Substitutions in a minibinder against an AraC effector-binding domain

The target was a bacterial AraC effector-binding domain-containing protein: MTKGFKIIGISVRTSNRDNQAAQDLGNLWNQFYSENIFDKIPNKASNKILSIYTDYKSDYTDEYTTIIGVPVTSLENIPKGLIGREFEPDNFQKFTAKGEMPKAVVEVWCNIWDKDKDLNRKYSYDFEVYDEKSQNGSDSEVEIYIATNNHS

The starting minibinder was: MFFYGFFLKSKDEFLKMVRDAAEENKDDPEVQKLAKLSEEFIDKYFDGASKEELEKLYKKIQKQYNKVEKEHGSTSKFGILLLFIVAGLLAAGQ

Here is the predicted structure of the unmutated complex.
Amino acid sequence: MTKGFKIIGISVRTSNRDNQAAQDLGNLWNQFYSENIFDKIPNKASNKILSIYTDYKSDYTDEYTTIIGVPVTSLENIPKGLIGREFEPDNFQKFTAKGEMPKAVVEVWCNIWDKDKDLNRKYSYDFEVYDEKSQNGSDSEVEIYIATNNHS
Amino acid sequence: MFFYGFFLKSKDEFLKMVRDAAEENKDDPEVQKLAKLSEEFIDKYFDGASKEELEKLYKKIQKQYNKVEKEHGSTSKFGILLLFIVAGLLAAGQ
């Protein structure tokens, strides 16, 4: 079980239908980079950047919210234009994407979607963790956490 | 800072990803077409093409991706990768 956390970042509502998510996620990541959102986030609990998928209308085939942000110790003093969220503890299955990015992350997600029913996904929230390991060329590693109804 | 790393990649790094996908799919004409369009997008992006020109080409890429997906009867890992690359570059051109 992963402990709950607080996050400050930016978000977008999207879906995987009609290839909408590729464009919306690209825009969100570009905003995060080009507006120096990382540097604007106060009260950081770590230097990790999380990409969080939540507020699922149903499953991965329908609408959801994506958040790009940094874990924080407090949701006080959220900068204008940013959002704050608190996520409850949950049970996760961890996957590790290894290799050149974004290919390695895409491959893991495609495998998750292929096994969607078999994974017993909860659809509470899922997330990817970006830190120093994620920026190591062909040796990069990104951890992906999928919420499940499985008891650990 | 620590981010996805996508926007730090060079033109050649993006082209290599597309060419590797094409090489893995030599016998698939529709994937070959998708790869060619993706290479054209990357070339035009780094040559400073207008937003309007890139959006027009992106729509062609979406259409070609849909043909690849229909052909395979499921989500294409290579198609999604190429779509993410060009969508990310389109976003950076905003």

All structures and changes in binding were computed, and none was measured in the lab.

The first mutant, asparagine 66 to lysine, leucine 81 to isoleucine and alanine 87 to glutamate, was predicted to lose much affinity against the starting design, which remained the baseline. Lys66 gave up a hydrogen bond to target Asn19, although Glu87 made one of its own. Ile81 still touched target Lys103 but exchanged Pro102 for Val106. No single substitution could be blamed.

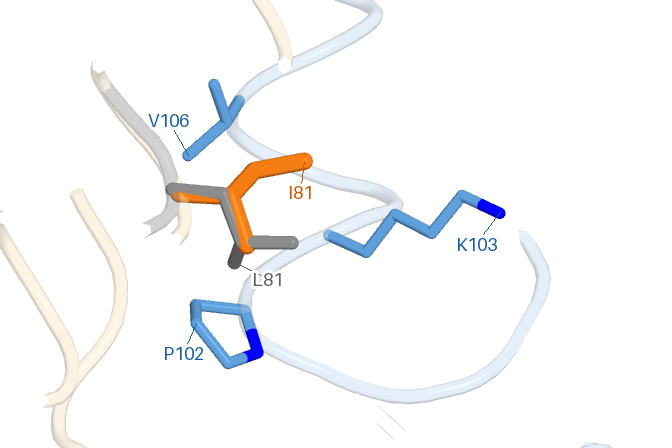
Leucine 81 to isoleucine beside target Pro102, Lys103 and Val106, with the old side chain gray, the new one orange and target residues blue. Dashes in these pictures mark polar contacts in a single prediction; some don't hold up in repeat predictions, and the text doesn't count them.

After tyrosine 4 to isoleucine and leucine 81 to phenylalanine, modelled affinity fell below the baseline. Tyr4 had rested against target Trp29 and Tyr130, whereas Ile4 met only Tyr33. Phe81 added target Val106 to its neighbours, so either the lost aromatic packing outweighed that addition or the ring suited position 81 poorly.

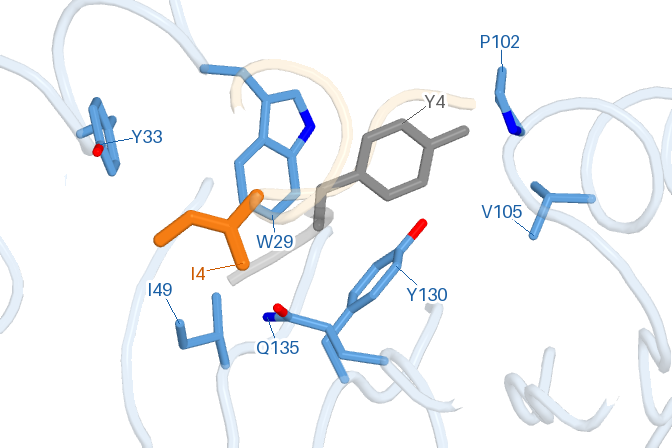
Tyrosine 4 to isoleucine among target Trp29, Tyr33 and Tyr130.

Phenylalanine 3 to proline, tyrosine 4 to lysine and leucine 81 to threonine were together expected to strengthen the complex greatly, and this mutant became the baseline. The binder's N-terminus rearranged. Where Phe3 had lain against target Trp29 and Tyr33, Pro3 sat against Met101 and Tyr130. Lys4 took over target Tyr33, with a backbone hydrogen bond, and binder Met1 reached target Pro102 and Glu128. Proline's restricted backbone may have favored this arrangement. In helix 5, the smaller Thr81 retained only target Lys103.

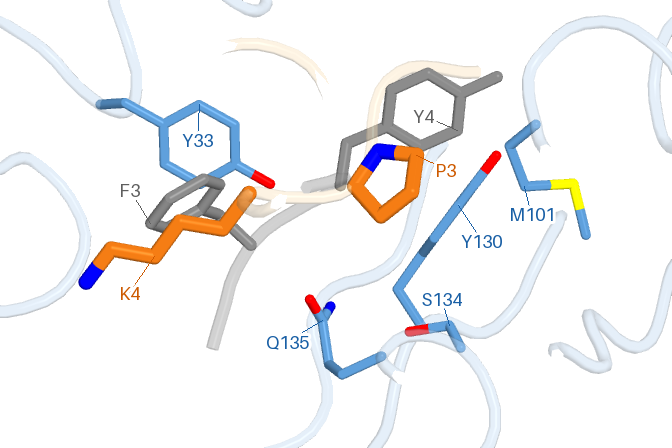
Phenylalanine 3 to proline and tyrosine 4 to lysine near target Tyr33, Met101 and Tyr130, with the old binder laid onto the new pose.

The mutant carrying lysine 4 to arginine and leucine 83 to asparagine kept roughly the baseline's predicted affinity and was not retained. Arg4 engaged target Tyr33 just as lysine had, reasonably enough for a similarly long side chain bonding through the backbone. Asn83 gained a hydrogen bond to target Asn19, perhaps offset by the one lost between binder Lys77 and target Asn111.

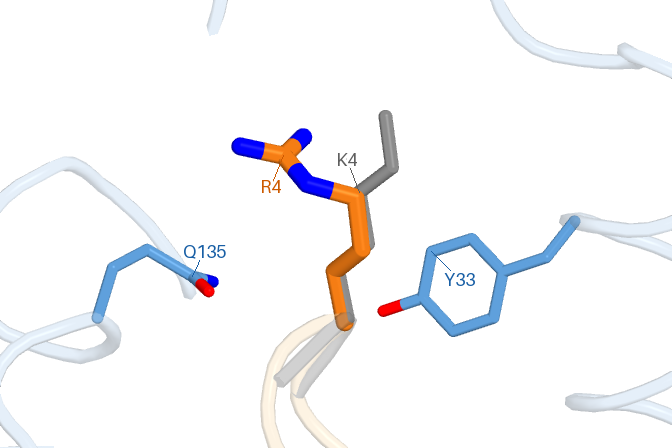
Lysine 4 to arginine beside target Tyr33 and Gln135.

After methionine 1 to phenylalanine and glutamine 62 to asparagine, the binder gained computed affinity and became the baseline. Phe1 kept methionine's packing with target Pro102 and Val105 and extended to Leu25, Val106 and Trp109, a hydrophobic patch well suited to a ring. In helix 4, Gln62 had only grazed the target, while Asn62 hydrogen bonded to its Asn19. Either change could have supplied the gain.

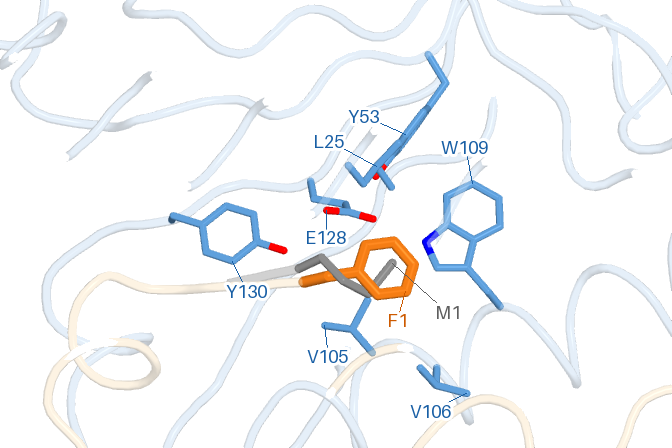
Methionine 1 to phenylalanine among target Leu25, Val105, Val106 and Trp109.

Lysine 44 to methionine with isoleucine 80 to leucine was expected to strengthen the complex, and both substitutions joined the baseline. Ile80 had touched target Val106, and Leu80 reached Trp113 as well, probably because leucine branches farther from the backbone. Position 44 made no lasting target contact in either form, although an indirect contribution remained possible.

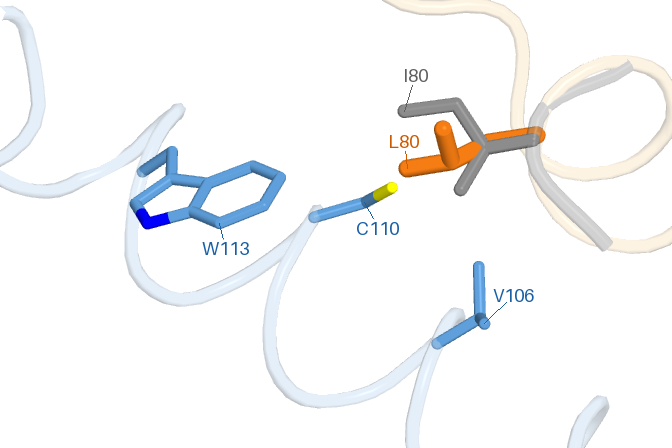
Isoleucine 80 to leucine beside target Val106, Cys110 and Trp113.

The mutant combining phenylalanine 7 to asparagine, threonine 75 to methionine and threonine 81 to leucine lost predicted affinity and was dropped. Phe7 had covered target Asn30 and Tyr33, but Asn7 only brushed the tyrosine. Met75 traded target Cys110 for Asn16 and Trp113, and Leu81 recovered target Pro102. That new packing may have been too little to replace the ring.

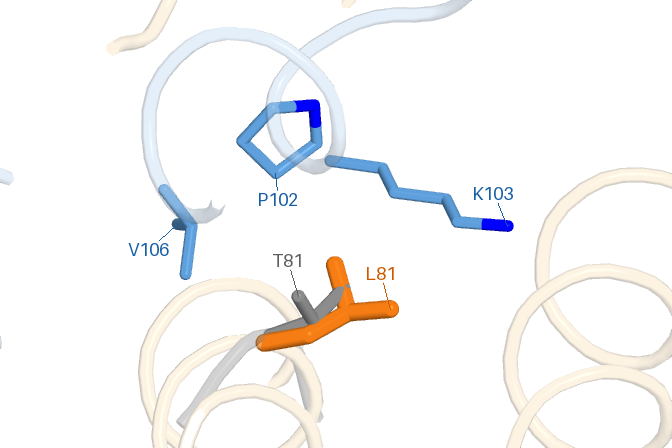
Threonine 81 to leucine beside target Pro102, Lys103 and Val106.

After tyrosine 58 to isoleucine, lysine 77 to histidine and alanine 91 to leucine, modelled affinity fell steeply, and the baseline stood. Ile58 scarcely reached target Gln23, where the tyrosine had packed, and His77 lacked lysine's hydrogen bond to target Asn111. Ala91 had fitted against target Gly26, Asn27 and Asn30, with a backbone hydrogen bond to the last. Leu91 lost that bond, suggesting that its bulk was awkward so close to the target helix.

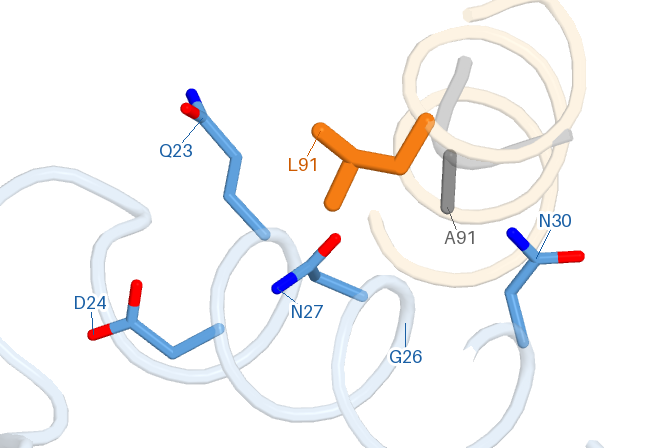
Alanine 91 to leucine against target Gln23, Gly26, Asn27 and Asn30.

Phenylalanine 2 to lysine with phenylalanine 6 to leucine was expected to weaken the complex severely and was discarded. Phe2 had lain against target Leu25, Gly26 and Trp29, a nonpolar surface offering little to a charge, and Lys2 left it altogether. Leu6 lost target Pro102, and binder Phe1 came away from target Pro102, Val105 and Val106. These rings seemed to seat the N-terminus as a unit.

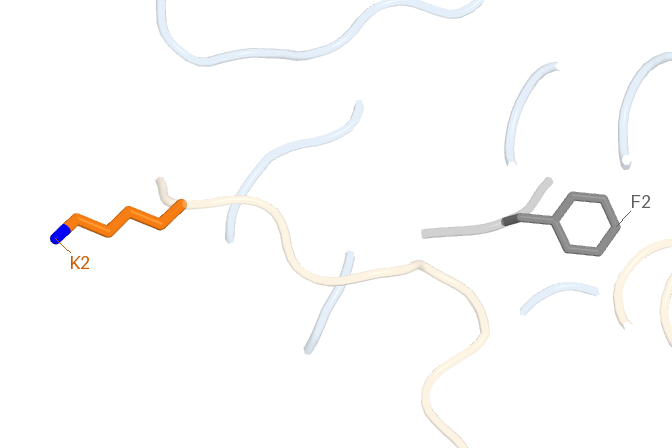
Phenylalanine 2 to lysine, with the old binder laid onto the new pose.

The mutant with methionine 17 to isoleucine and alanine 91 to tyrosine was predicted to bind more weakly, leaving the baseline in place. The shorter Ile17 no longer reached target Glu100, and binder Glu24 lost its salt bridge to target Lys103. Like leucine before it, Tyr91 picked up target Gln23 and surrendered the backbone bond to Asn30, again suggesting limited room.

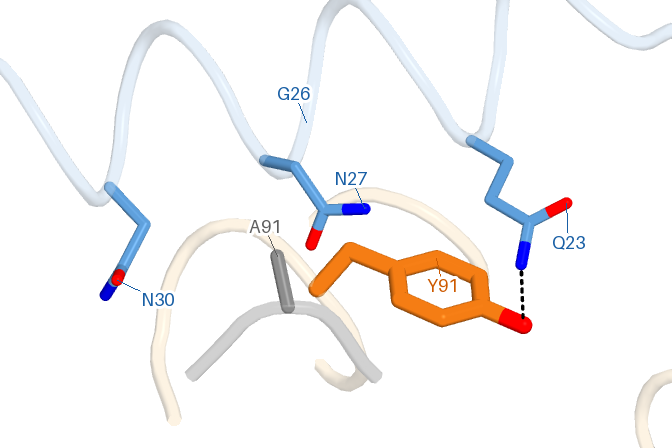
Alanine 91 to tyrosine against target Gln23, Gly26, Asn27 and Asn30.

After glycine 5 to arginine and alanine 91 to leucine, the binder showed a large loss in computed affinity, and neither was kept. Arg5 leaned on target Gln135, which glycine had hardly touched, but binder Phe1 and Phe2 lost their backbone hydrogen bonds to target Tyr130 and Tyr33, respectively. Leu91 again let go of target Asn30, so both ends of the binder were disturbed.

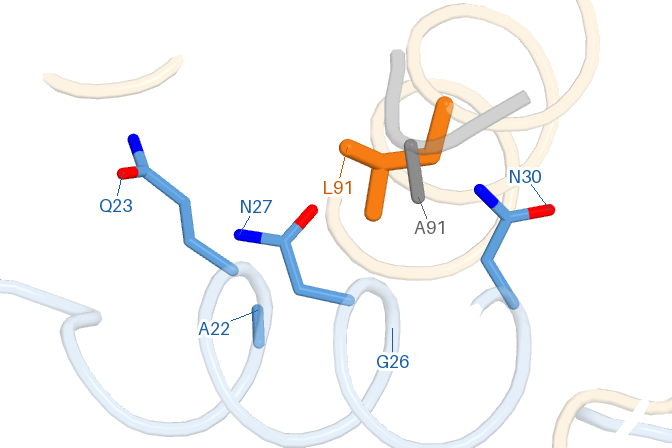
Alanine 91 to leucine near target Ala22, Gly26, Asn27 and Asn30.

Lysine 51 to arginine with phenylalanine 84 to aspartate was expected to weaken the complex drastically and was set aside. The mutant could not be placed reliably on the target, so its contacts were unknown. Lys51 had lain outside the interface, whereas Phe84 had bridged target Ala22, Pro102 and Val106. A carboxylate among those nonpolar residues was the likelier cause.

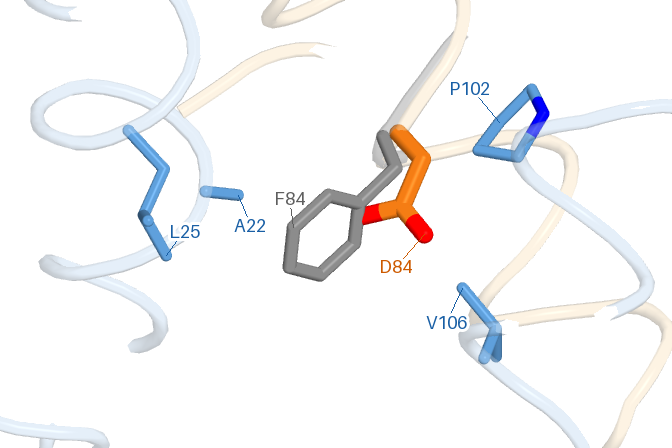
Phenylalanine 84 to aspartate among target Ala22, Leu25, Pro102 and Val106, with the mutant laid onto the earlier design's pose.

The mutant bearing glycine 5 to valine, asparagine 66 to tryptophan and isoleucine 85 to methionine fell far below the baseline in predicted affinity. Val5 met target Gln135, as arginine had, and the backbone bond from binder Phe2 to target Tyr33 again disappeared. Trp66 forfeited the hydrogen bond to target Asn19, and Met85 left target Pro102. Any of these losses could have mattered.

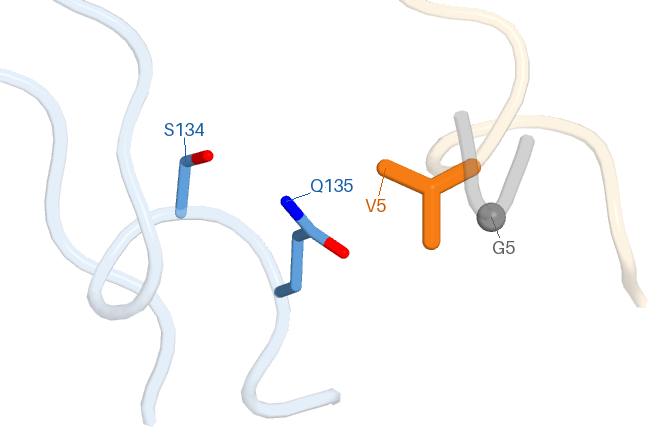
Glycine 5 to valine beside target Ser134 and Gln135.

After phenylalanine 1 to methionine, glycine 5 to serine and valine 86 to alanine, modelled affinity was about level with the baseline, which was retained. Met1 lost target Trp109 but held Pro102, Val105 and Val106 and added a backbone bond to Glu128. The small Ser5 hydrogen bonded to target Gln135, while position 86 stayed out of the interface. The ring at position 1 thus appeared dispensable, at least in this company.

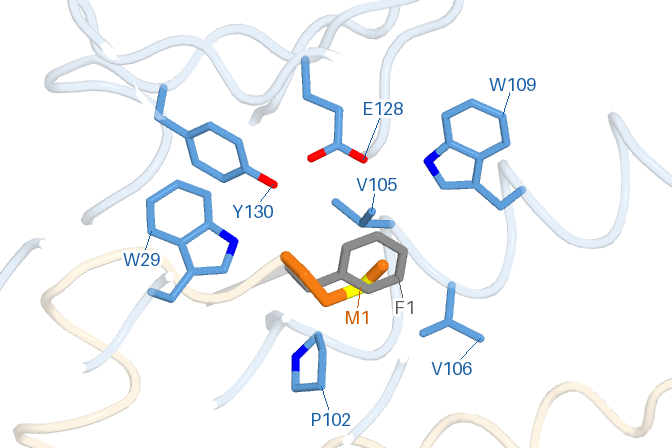
Phenylalanine 1 to methionine among target Pro102, Val105, Val106 and Trp109.

Lysine 9 to threonine, tyrosine 58 to phenylalanine and leucine 83 to glutamine were together expected to weaken the complex and were not adopted. Thr9 could not replace lysine's salt bridge to target Glu100, and Gln83 kept target Asn19 but lost Ala22. Binder Asn62 also lost its hydrogen bond to that asparagine. Phe58 still lay against target Gln23, making the missing hydroxyl a less likely explanation.

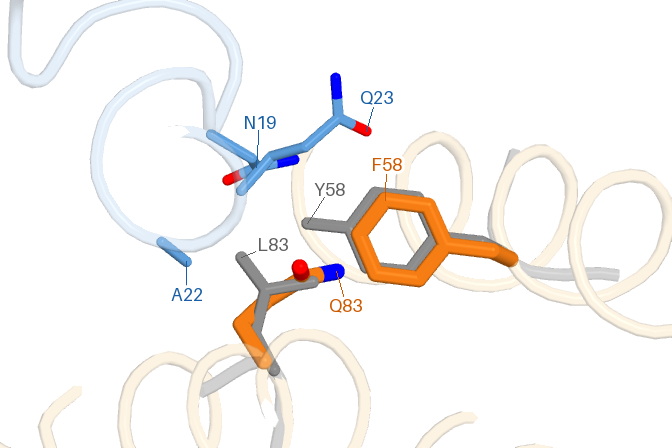
Leucine 83 to glutamine and tyrosine 58 to phenylalanine near target Asn19, Ala22 and Gln23.

The best design carried Phe1, Pro3, Lys4, Met44, Asn62, Leu80 and Thr81, and was predicted to bind far better than the starting design: FFPKGFFLKSKDEFLKMVRDAAEENKDDPEVQKLAKLSEEFIDMYFDGASKEELEKLYKKINKQYNKVEKEHGSTSKFGLTLLFIVAGLLAAGQ

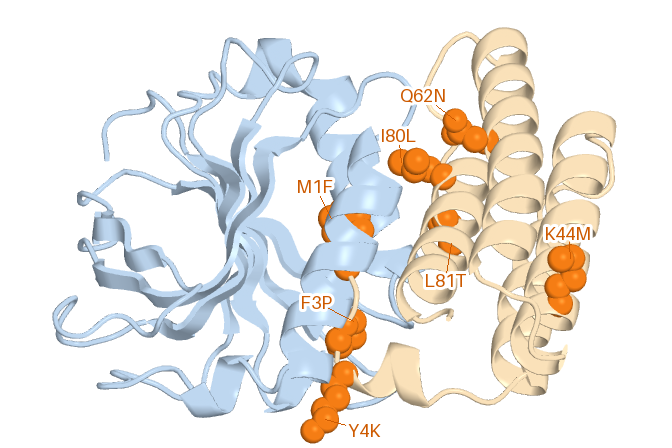
The final complex, with the target pale blue, the binder pale orange and side chains that differ from the start as orange spheres.

Because substitutions always came in groups, the preferences at single positions remained inferences. At the binder's N-terminus, the predictions favored phenylalanine or methionine at position 1 against target Pro102, Val105 and Val106, and phenylalanine at position 2 against target Leu25 and Trp29. They also favored proline at 3, lysine or arginine at 4 beside target Tyr33, glycine or serine at 5, and aromatic rings at 6 and 7.

Along helix 5, they favored Leu80 reaching target Trp113, a modest threonine at 81, hydrophobic Phe84 and Ile85 at target Pro102, and a small Ala91 against target Gly26 and Asn30. Around this packing, the preferred designs had Asn62 and Asn66 hydrogen bonding to target Asn19, and Lys9 and Glu24 pairing with target Glu100 and Lys103. The predictions argued against charge at binder positions 2 and 84, bulk at 5 and 91, and new side-chain contacts that came at the expense of backbone hydrogen bonds to target Tyr33, Tyr130 or Asn30.